Side-chain recognition between a nanobody and a fibronectin type III domain protein

The target is a fibronectin type III domain protein from Acetivibrio thermocellus: MTFDVPSFFPYRIQQVYAEKEQIDSGESVAESVYKKIETYDDIPVDIEPPKPPANLQLISKTSSTVSMSWSPAEDNTGVSYYNIYNGSSVVQAVYGENTSCTVSGLLPFTQYSFTVRAVDESGNVSAPSNTLVVTTLRESIRVNSNMALFEDKIYQDLYLESGSLNLNGYNLTIEGNLIHSGGTLNINGGKLIVKGDYRIQKESVNAQGQVTYSGSDGYLYMRRRMIMFAWKGIL

The starting binder is a nanobody of 117 residues: QVQLAESGGGLVQPGGSLRLSCSASGGISLRHYAGWYRQAPGKQRELVASIHSVKRPHTNYADSVKGRFTISRDNVEKRVYLEMNNLKPEDTAVYYCNANQGRGDYWGQGTQVTVSS

This is the structural model for those sequences.
């Protein structure tokens, strides 16, 4: 049970070759050879950590995800994987061939402080990247049947597609855009605050070319850099 | 389709033990990286334990589970395990299996672990 291994190989390499031929003889040696090599104190071990990833930056975000990218870490043995941290907690891992990721399972409207650390094949951990501070979006709402509010609500975007949205005397704040492609908006004593755009699509107009609204009392507030007004009884 | 399947969750009393299992189907590999994550209601998802074994196996644990939980892998059966001992109420969460390989980031549907009297 001997291997014909060139004598100029280091002892650990010669041992690996010897145990490989033992596998070919029907013995289960491969795992024990890996264990022997990795547990010997005199085996050369890469103790040099990777250089930190750089240029961690935002690609996009939702109410529950953040997509980010970074420059690859440098390492003399290669990067095995990256850990994505929020503070001191690892929230996701990324296989080392990738330098971007989408972190999921995040809470809406929550600030996160992400860093990335590279981990090499020996388990050495880099210093952290720069910090990416990002707040997830609020949840959005899609209205495609009759609904009414039973309390004040705040959403990121409102997609009003069909049915009747009745504010029922409550406040509805849209931090982003209202996309009105169909259906009826019934303010009915409430307040609608749209901080982004109110985008009226062709389907939301009647045969006379008018935007369909209902309710005689209430306010529509639209916040753009150029438009801030109160609207009462307009329809 | 779920491509990773978790099992072994359930209700247990404080101090009890559970063993979670994750199996991969199709082209998913648990060989390079596999992790167990957990998420309690209203909390972010967090790493519990991971195992990486491209060339040299190594494991990583959250501080809150060190000494109580053990991750292991069976390359023949393409399974990853989480042995959970001395369970505490704060371990109550949905536990997710994760594999990350090449162009894919894969998650299971989760298994509920509940630790209560």
């Amino acid at each position: 049970m001997t291997f014909d291994v060139p004598s100029f190989f280091p002892y650990r390499i010669q041992q690996v070759y010897a145990e490989k031929e033992q596998i070919d003889s029907g013995e289960s040696v491969a795992e024990s050879v890996y264990k022997k090599i990795e547990t010997y104190d005199d085996i050369p071990v890469d103790i040099e950590p990777p250089k930190p990833p750089a240029n961690l930056q935002l690609i996009s975000k939702t109410s529950s995800t953040v997509s980010m990218s970074w420059s690859p870490a440098e390492d003399n043995t290669g990067v095995s994987y990256y850990n994505i941290y929020n503070g001191s907690s690892v929230v996701q891992a990324v296989y080392g061939e990738n330098t971007s990721c989408t972190v999921s399972g995040l809470l809406p409207f929550t600030q996160y402080s992400f860093t990335v650390r590279a981990v090499d094949e020996s388990g050495n951990v880099s210093a952290p990247s720069n910090t990416l501070v990002v707040t997830t979006l609020r949840e959005s709402i899609r209205v495609n049947s009759n609904m009414a509010l039973f309390e004040d609500k705040i959403y990121q975007d409102l997609y009003l597609e069909s049915g009747s949205l009745n504010l029922n005397g409550y406040n509805l704040t849209i931090e982003g855009n209202l996309i009105h492609s169909g259906g009826t908006l019934n303010i009915n004593g409430g307040k609608l605050i749209v901080k982004g755009d109110y985008r009226i699509q062709k389907e939301s107009v009647n045969a006379q070319g008018q935007v369909t609204y209902s309710g005689s009392d209430g306010y529509l507030y639209m916040r753009r850099r150029m438009i801030m007004f109160a609207w009462k009884g307009i329809l | 389709q779920v491509q990773l399947a978790e099992s072994g969750g359930g209700l247990v009393q404080p101090g009890g033990s559970l063993r979670l299992s994750c199996s991969a189907s199709g082209g998913i590999s648990l060989r390079h990286y596999a992790g167990w994550y957990r998420q309690a209601p209203g909390k972010q998802r967090e790493l519990v334990a991971s195992i990486h074994s491209v060339k040299r196996p190594h494991t990583n644990y959250a501080d809150s589970v060190k000494g109580r939980f053990t991750i292991s892998r069976d390359n023949v059966e393409k399974r990853v395990y989480l042995e959970m001992n001395n369970l505490k109420p704060e371990d109550t969460a949905v536990y997710y299996c994760n594999a990350n390989q090449g162009r894919g980031d894969y998650w299971g549907q989760g298994t509920q672990v509940t630790v209560s009297s």

Residues are numbered sequentially along each chain, not by an antibody scheme. All structures and binding effects here are computed predictions, not experimental findings.

The site is a patch of strands and adjoining loops. The binder's framework lies along target residues 90 to 93, with Leu47 pairing backbone to backbone with target Val90 and Tyr37 hydrogen bonding to the backbone of target Ala93. Of the binder's variable loops, CDR1 rests on target Tyr81, Ala93 and Tyr95, CDR2 reaches from target Tyr81 to the loop around Glu121, and CDR3 meets the target between Gln92 and Asn98. Each candidate is made from the best design so far, the incumbent, and compared with it.

The first candidate, K55N+R56W, replaces two basic CDR2 residues. Both graze target Glu121, and Arg56 also grazes target Val45. Set against the incumbent, the variant has far inferior predicted binding. It cannot be placed reliably on the target. Lost positive charge near the glutamate or the bulk of tryptophan may be responsible.

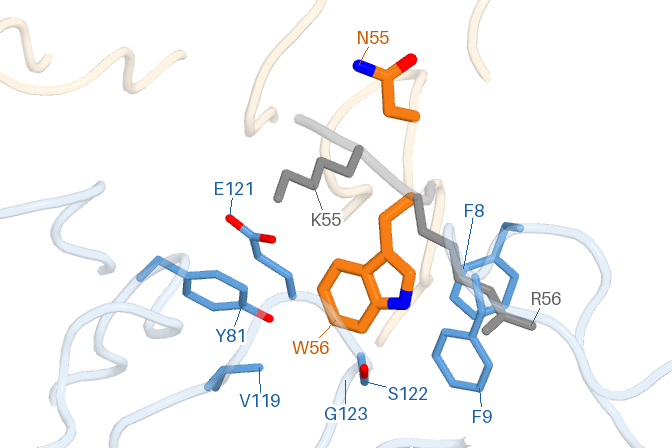
K55N+R56W is shown near target Phe8, Tyr81 and Glu121, with old side chains gray, new ones orange and target residues blue. These views use one predicted model apiece and draw its polar contacts as dashes; the text goes by what most predictions agree on, which may be fewer bonds.

R56K+N100R pairs a conservative change at the peripheral Arg56 with one at CDR3 Asn100, which hydrogen bonds to the backbone of target Ala93 and Tyr95 and rests against Tyr95. For predicted binding, the pair is highly detrimental. No dependable complex emerges. Since lysine preserves the charge at 56, suspicion falls on the long arginine close to the target backbone.

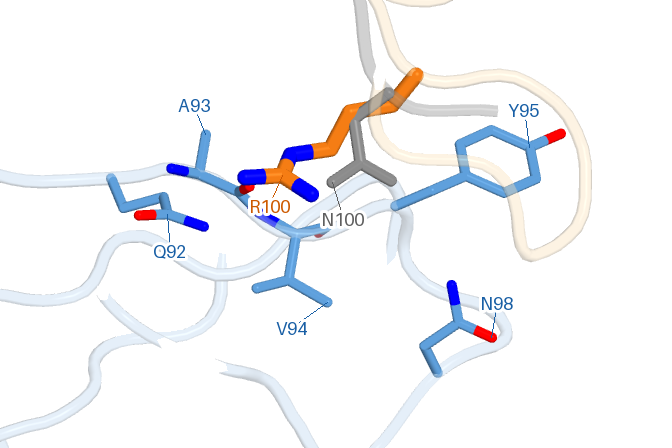
N100R is overlaid on the earlier pose beside target Ala93, Val94 and Tyr95.

Y33R+R56H alters Arg56 again, along with CDR1 Tyr33, which lies against target Tyr81 and Ala93. The combination is computed to be very unfavorable for binding. Its placement is uncertain. Losing aromatic packing could matter, but the two changes cannot be separated.

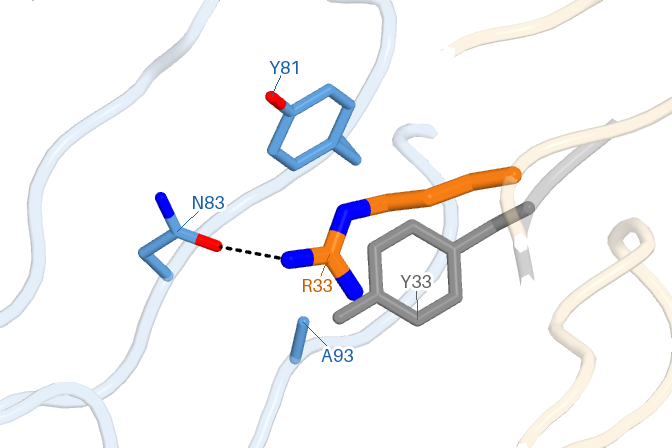
Y33R is shown with target Tyr81, Asn83 and Ala93.

R56M+G102I puts hydrophobic side chains in place of Arg56 and of CDR3 Gly102, whose backbone hydrogen bonds to target Asn98. This form is predicted to grip the target more tightly and becomes the incumbent. The binder shifts, Met56 meets target Phe8, and Ile102 lies against target Tyr95 and Glu97. Added nonpolar contact plausibly helps, though neither change can be credited alone.

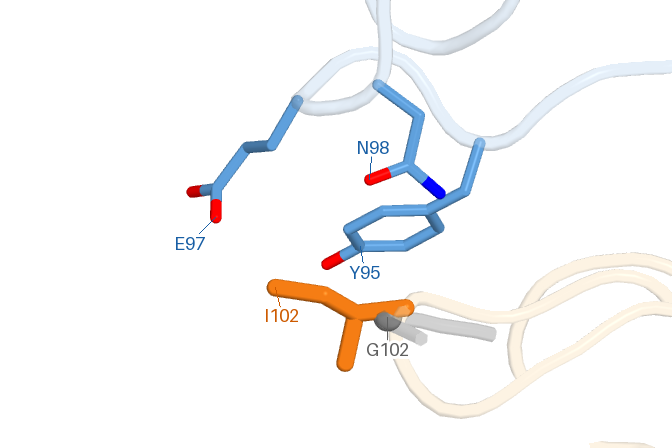
G102I is shown with target Tyr95, Glu97 and Asn98.

H52D+H58G removes two CDR2 histidines. His52 leans on target Tyr81, while His58 now only brushes target Phe8 and residues 121 to 123. Modelled binding is much lower. No credible bound arrangement results. Aspartate may be a poor partner for the tyrosine ring, and glycine may loosen the binder's loop.

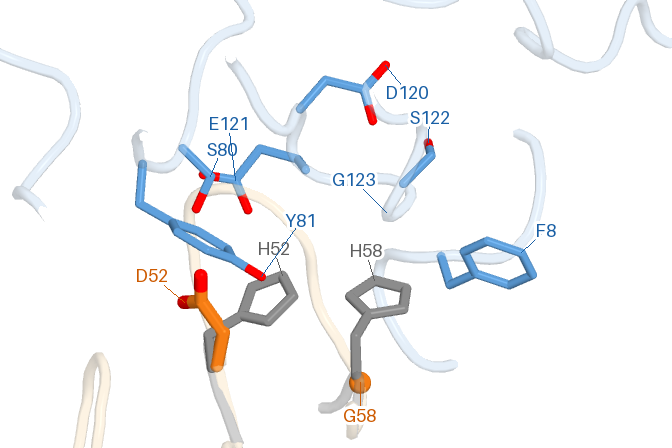
H52D+H58G is overlaid on the earlier pose near target Phe8, Tyr81 and Glu121.

N100V changes only Asn100, which in this incumbent bonds to the backbone of target Ala93 and Tyr95 and fits against Ala93 and Val94. Compared with the incumbent, its computed binding proves far inferior. The binder finds no reliable position. Valine is similar in size, but its branched side chain cannot hydrogen bond, which suggests that the amide matters.

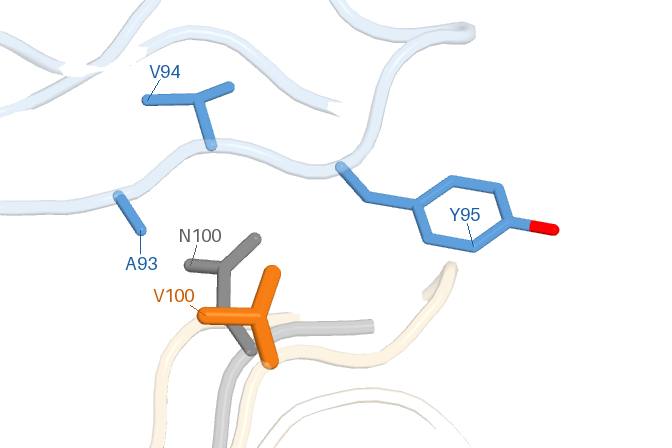
N100V is overlaid on the earlier pose beside target Ala93, Val94 and Tyr95.

H58N+N100M replaces the lightly engaged His58 and offers a flexible, nonpolar substitute for the backbone-binding Asn100. The predicted effect on binding is severely detrimental. There is no trustworthy structure to inspect. Methionine's lack of an amide is a likely cause, although position 58 may contribute.

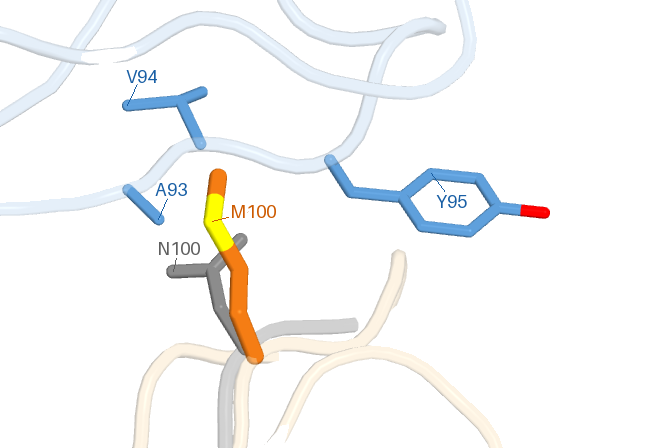
N100M is overlaid on the earlier pose beside target Ala93, Val94 and Tyr95.

N100D keeps the shape of the residue facing the backbone of target Ala93 and Tyr95, but turns its amide into a carboxylate. The change is predicted to be strongly unfavorable for binding. The complex is left undefined. Shape alone seems insufficient: aspartate's side chain cannot donate a hydrogen bond to a backbone carbonyl, and its charge is costly to bury.

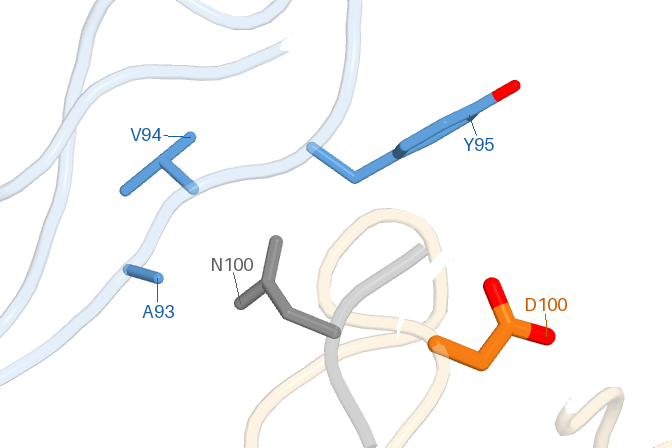
N100D is shown with target Ala93, Val94 and Tyr95.

N100G removes the same side chain from its place along target residues 93 to 95. This form is expected to grip the target less tightly. The binder moves, and Gly100 only skims target Tyr95. The loss is milder than with valine or aspartate, perhaps because glycine gives up the contacts without introducing an ill-suited group.

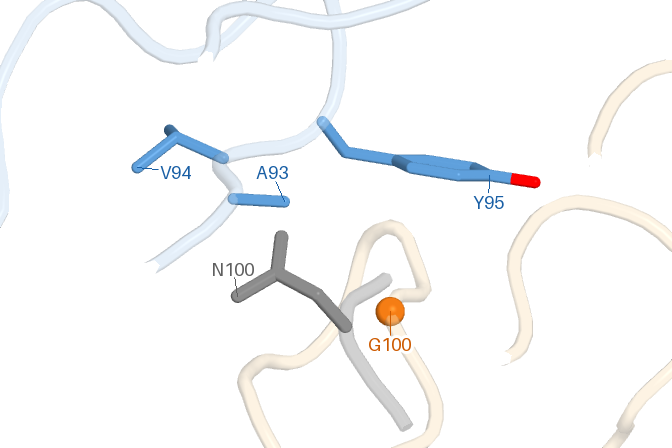
N100G is shown with target Ala93, Val94 and Tyr95.

I102K puts a positive charge where isoleucine touches target Tyr95 and Glu97. Predicted binding is higher, and the candidate becomes the incumbent. Lys102 still lies on Tyr95 and adds a salt bridge with Glu97. Elsewhere, binder His32 gains contact with target Ser80, and Asn100 loses its bond to target Ala93. Lysine probably suits this spot by offering a hydrocarbon stem to the ring and a charged tip to the acid.

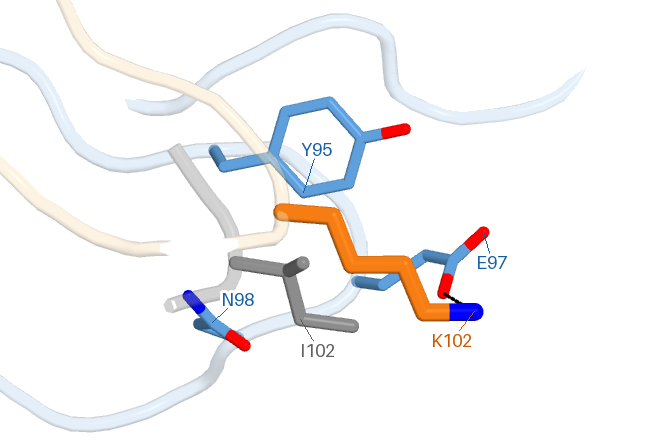
I102K is shown with target Tyr95, Glu97 and Asn98.

Y33D+H58Y changes Tyr33, still against target Tyr81 and Ala93, and His58, which now bonds to the backbone of target Ser122 and touches Ser122 and Gly123. Against the incumbent, modelled binding is far inferior. Tyr58 hydrogen bonds to target Tyr81 and contacts it and Gly123, but Asp33 scarcely reaches target Ser80 and Tyr81. Binder Val54 gains contact with target Glu121, while His32 lets go of target Ser80 and Tyr95. The CDR2 gains apparently fail to repay the CDR1 losses.

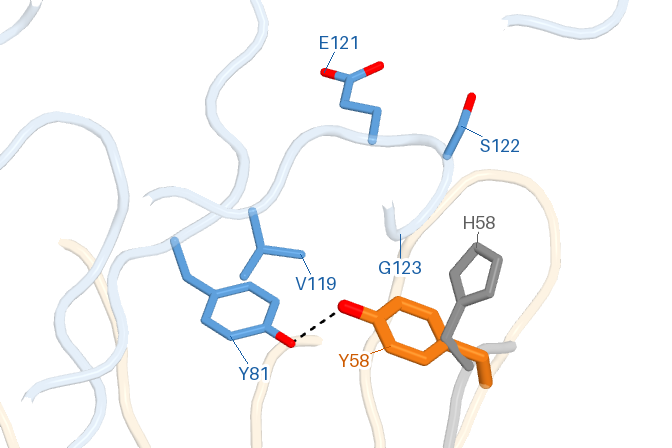
H58Y is shown with target Tyr81, Ser122 and Gly123.

N100R+D105R brings two arginines into CDR3, where Asn100 rests on target Val94 and Tyr95 and Asp105 hydrogen bonds to target Gln92. For computed binding, the pair is highly detrimental. No convincing placement is found. Crowding against the target strand and loss of the Gln92 bond are both plausible causes.

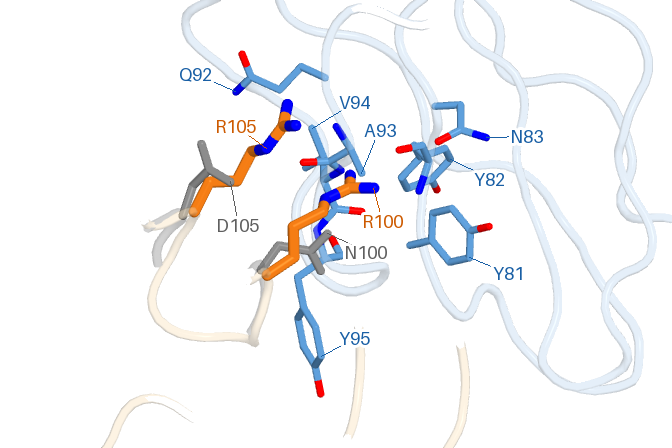
N100R+D105R is overlaid on the earlier pose near target Gln92, Val94 and Tyr95.

Y33D+H58R again takes Tyr33 away from target Tyr81 and Ala93, now with arginine replacing the histidine beside target Ser122 and Gly123. The pair is predicted to be favorable for binding and is carried forward. In a shifted pose, Asp33 touches target Tyr95, while Arg58 bonds to the backbone of target Glu121 and lies on Ser122. Binder His32 again loses its contacts, but framework Arg45 gains packing and a backbone hydrogen bond with target Gly105, and Asn60 meets target Tyr81. Only position 58 distinguishes this candidate from Y33D+H58Y, so arginine is preferred to tyrosine here, possibly for its reach and charge near an acidic loop. Whether Asp33 itself helps is unresolved.

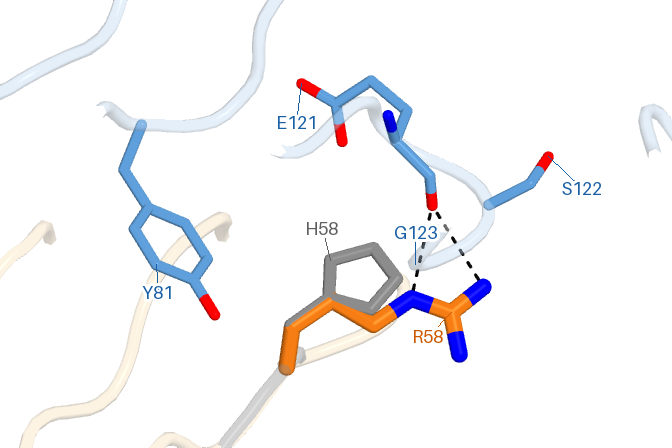
H58R is shown near target Glu121 and Ser122, with the old binder overlaid on the new pose.

H52F+R58H enlarges the ring that leans on target Tyr81 and restores histidine where Arg58 holds target Glu121 and Ser122. This form is modelled to grip the target far less tightly. Phe52 contacts target Tyr81 and Ala93, and His58 keeps the backbone bond to Glu121. The binder shifts, however, losing the packing of Gln44 on target Tyr112 and Asn60 on target Tyr81, and the bond from Ser53 to target Glu121. These losses elsewhere may outweigh a reasonable local fit.

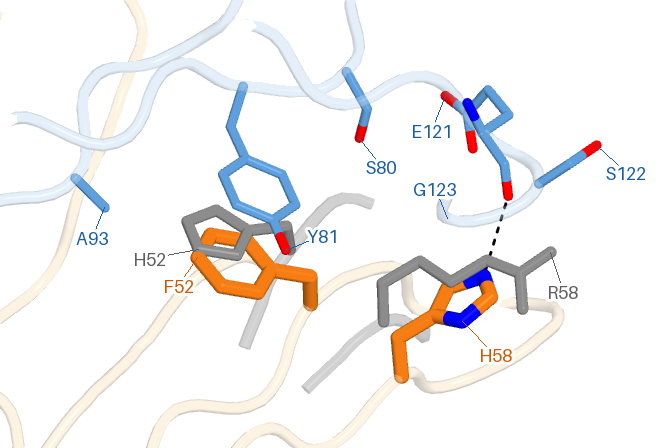
H52F+R58H is shown with target Tyr81, Ala93, Glu121 and Ser122.

N100R now comes alone, replacing an asparagine that touches target Val94 and bonds to the backbone of Tyr95. Predicted binding is much lower. The binder has no well-defined position. Arginine here is thus damaging by itself, probably because it is too long for so close an approach to the strand.

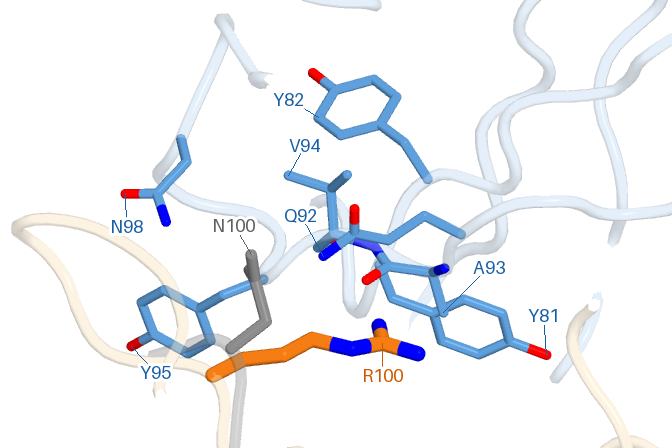
N100R is overlaid on the earlier pose near target Ala93, Val94 and Tyr95.

S53Q+K102T changes Ser53, which hydrogen bonds to target Glu121, and Lys102, which lies on target Tyr95 and pairs with Glu97. Set against the incumbent, the variant has inferior predicted binding. Gln53 merely brushes target Ser80. Thr102 hydrogen bonds to Glu97 without the salt bridge or the tyrosine contact, and binder Asn100 gains a bond to target Asn98. A weaker hold on either glutamate could explain the decline.

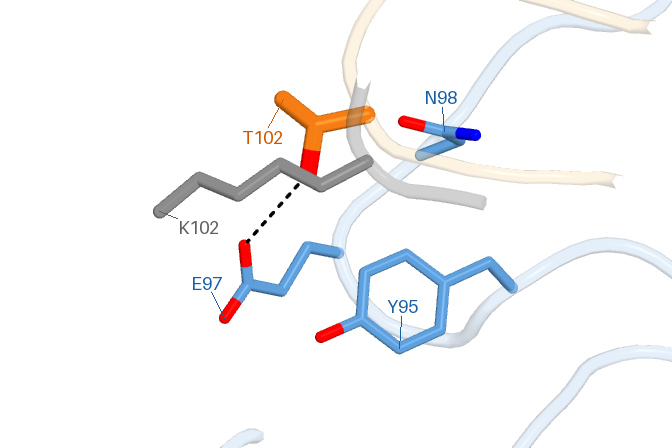
K102T is shown with target Tyr95, Glu97 and Asn98.

The best design overall carries Y33D+R56M+H58R+G102K. Its interface is modelled with confidence, and its predicted binding is far better than that of the start. Its sequence is: QVQLAESGGGLVQPGGSLRLSCSASGGISLRHDAGWYRQAPGKQRELVASIHSVKMPRTNYADSVKGRFTISRDNVEKRVYLEMNNLKPEDTAVYYCNANQKRGDYWGQGTQVTVSS

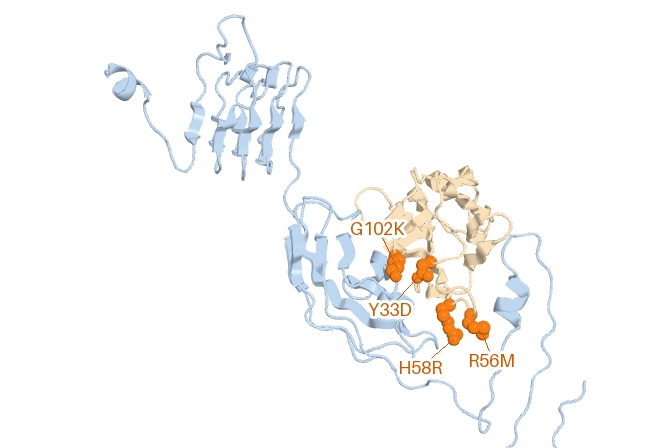
The whole final complex is shown with the target pale blue, the binder pale orange and the side chains that differ from the start as orange spheres.

The predictions favor a binder that satisfies the target's exposed backbone. Framework Tyr37 bonds to the main chain of target Ala93, Leu47 to that of Val90, and Gln39 and Arg45 to that of Gly105, although no candidate varies these positions. The clearest preference is for the small, neutral amide of binder Asn100 beside target Val94 and Tyr95. Valine, aspartate, glycine and arginine each lower predicted binding there on their own.

Toward the target's acidic loops, the predictions favor long, basic side chains: lysine at binder position 102, spanning target Tyr95 and Glu97, and arginine at 58, beside target Glu121 and Ser122. Binder Asp33 and Met56 belong to favorable pairs but have no separately established benefit. On the weaker evidence of paired changes, binder His52, Ser53 and Asp105 are best kept against target Tyr81, Glu121 and Gln92, respectively. The predictions argue against bulk or charge at position 100, and against new local contacts that come at the expense of the rest of the interface.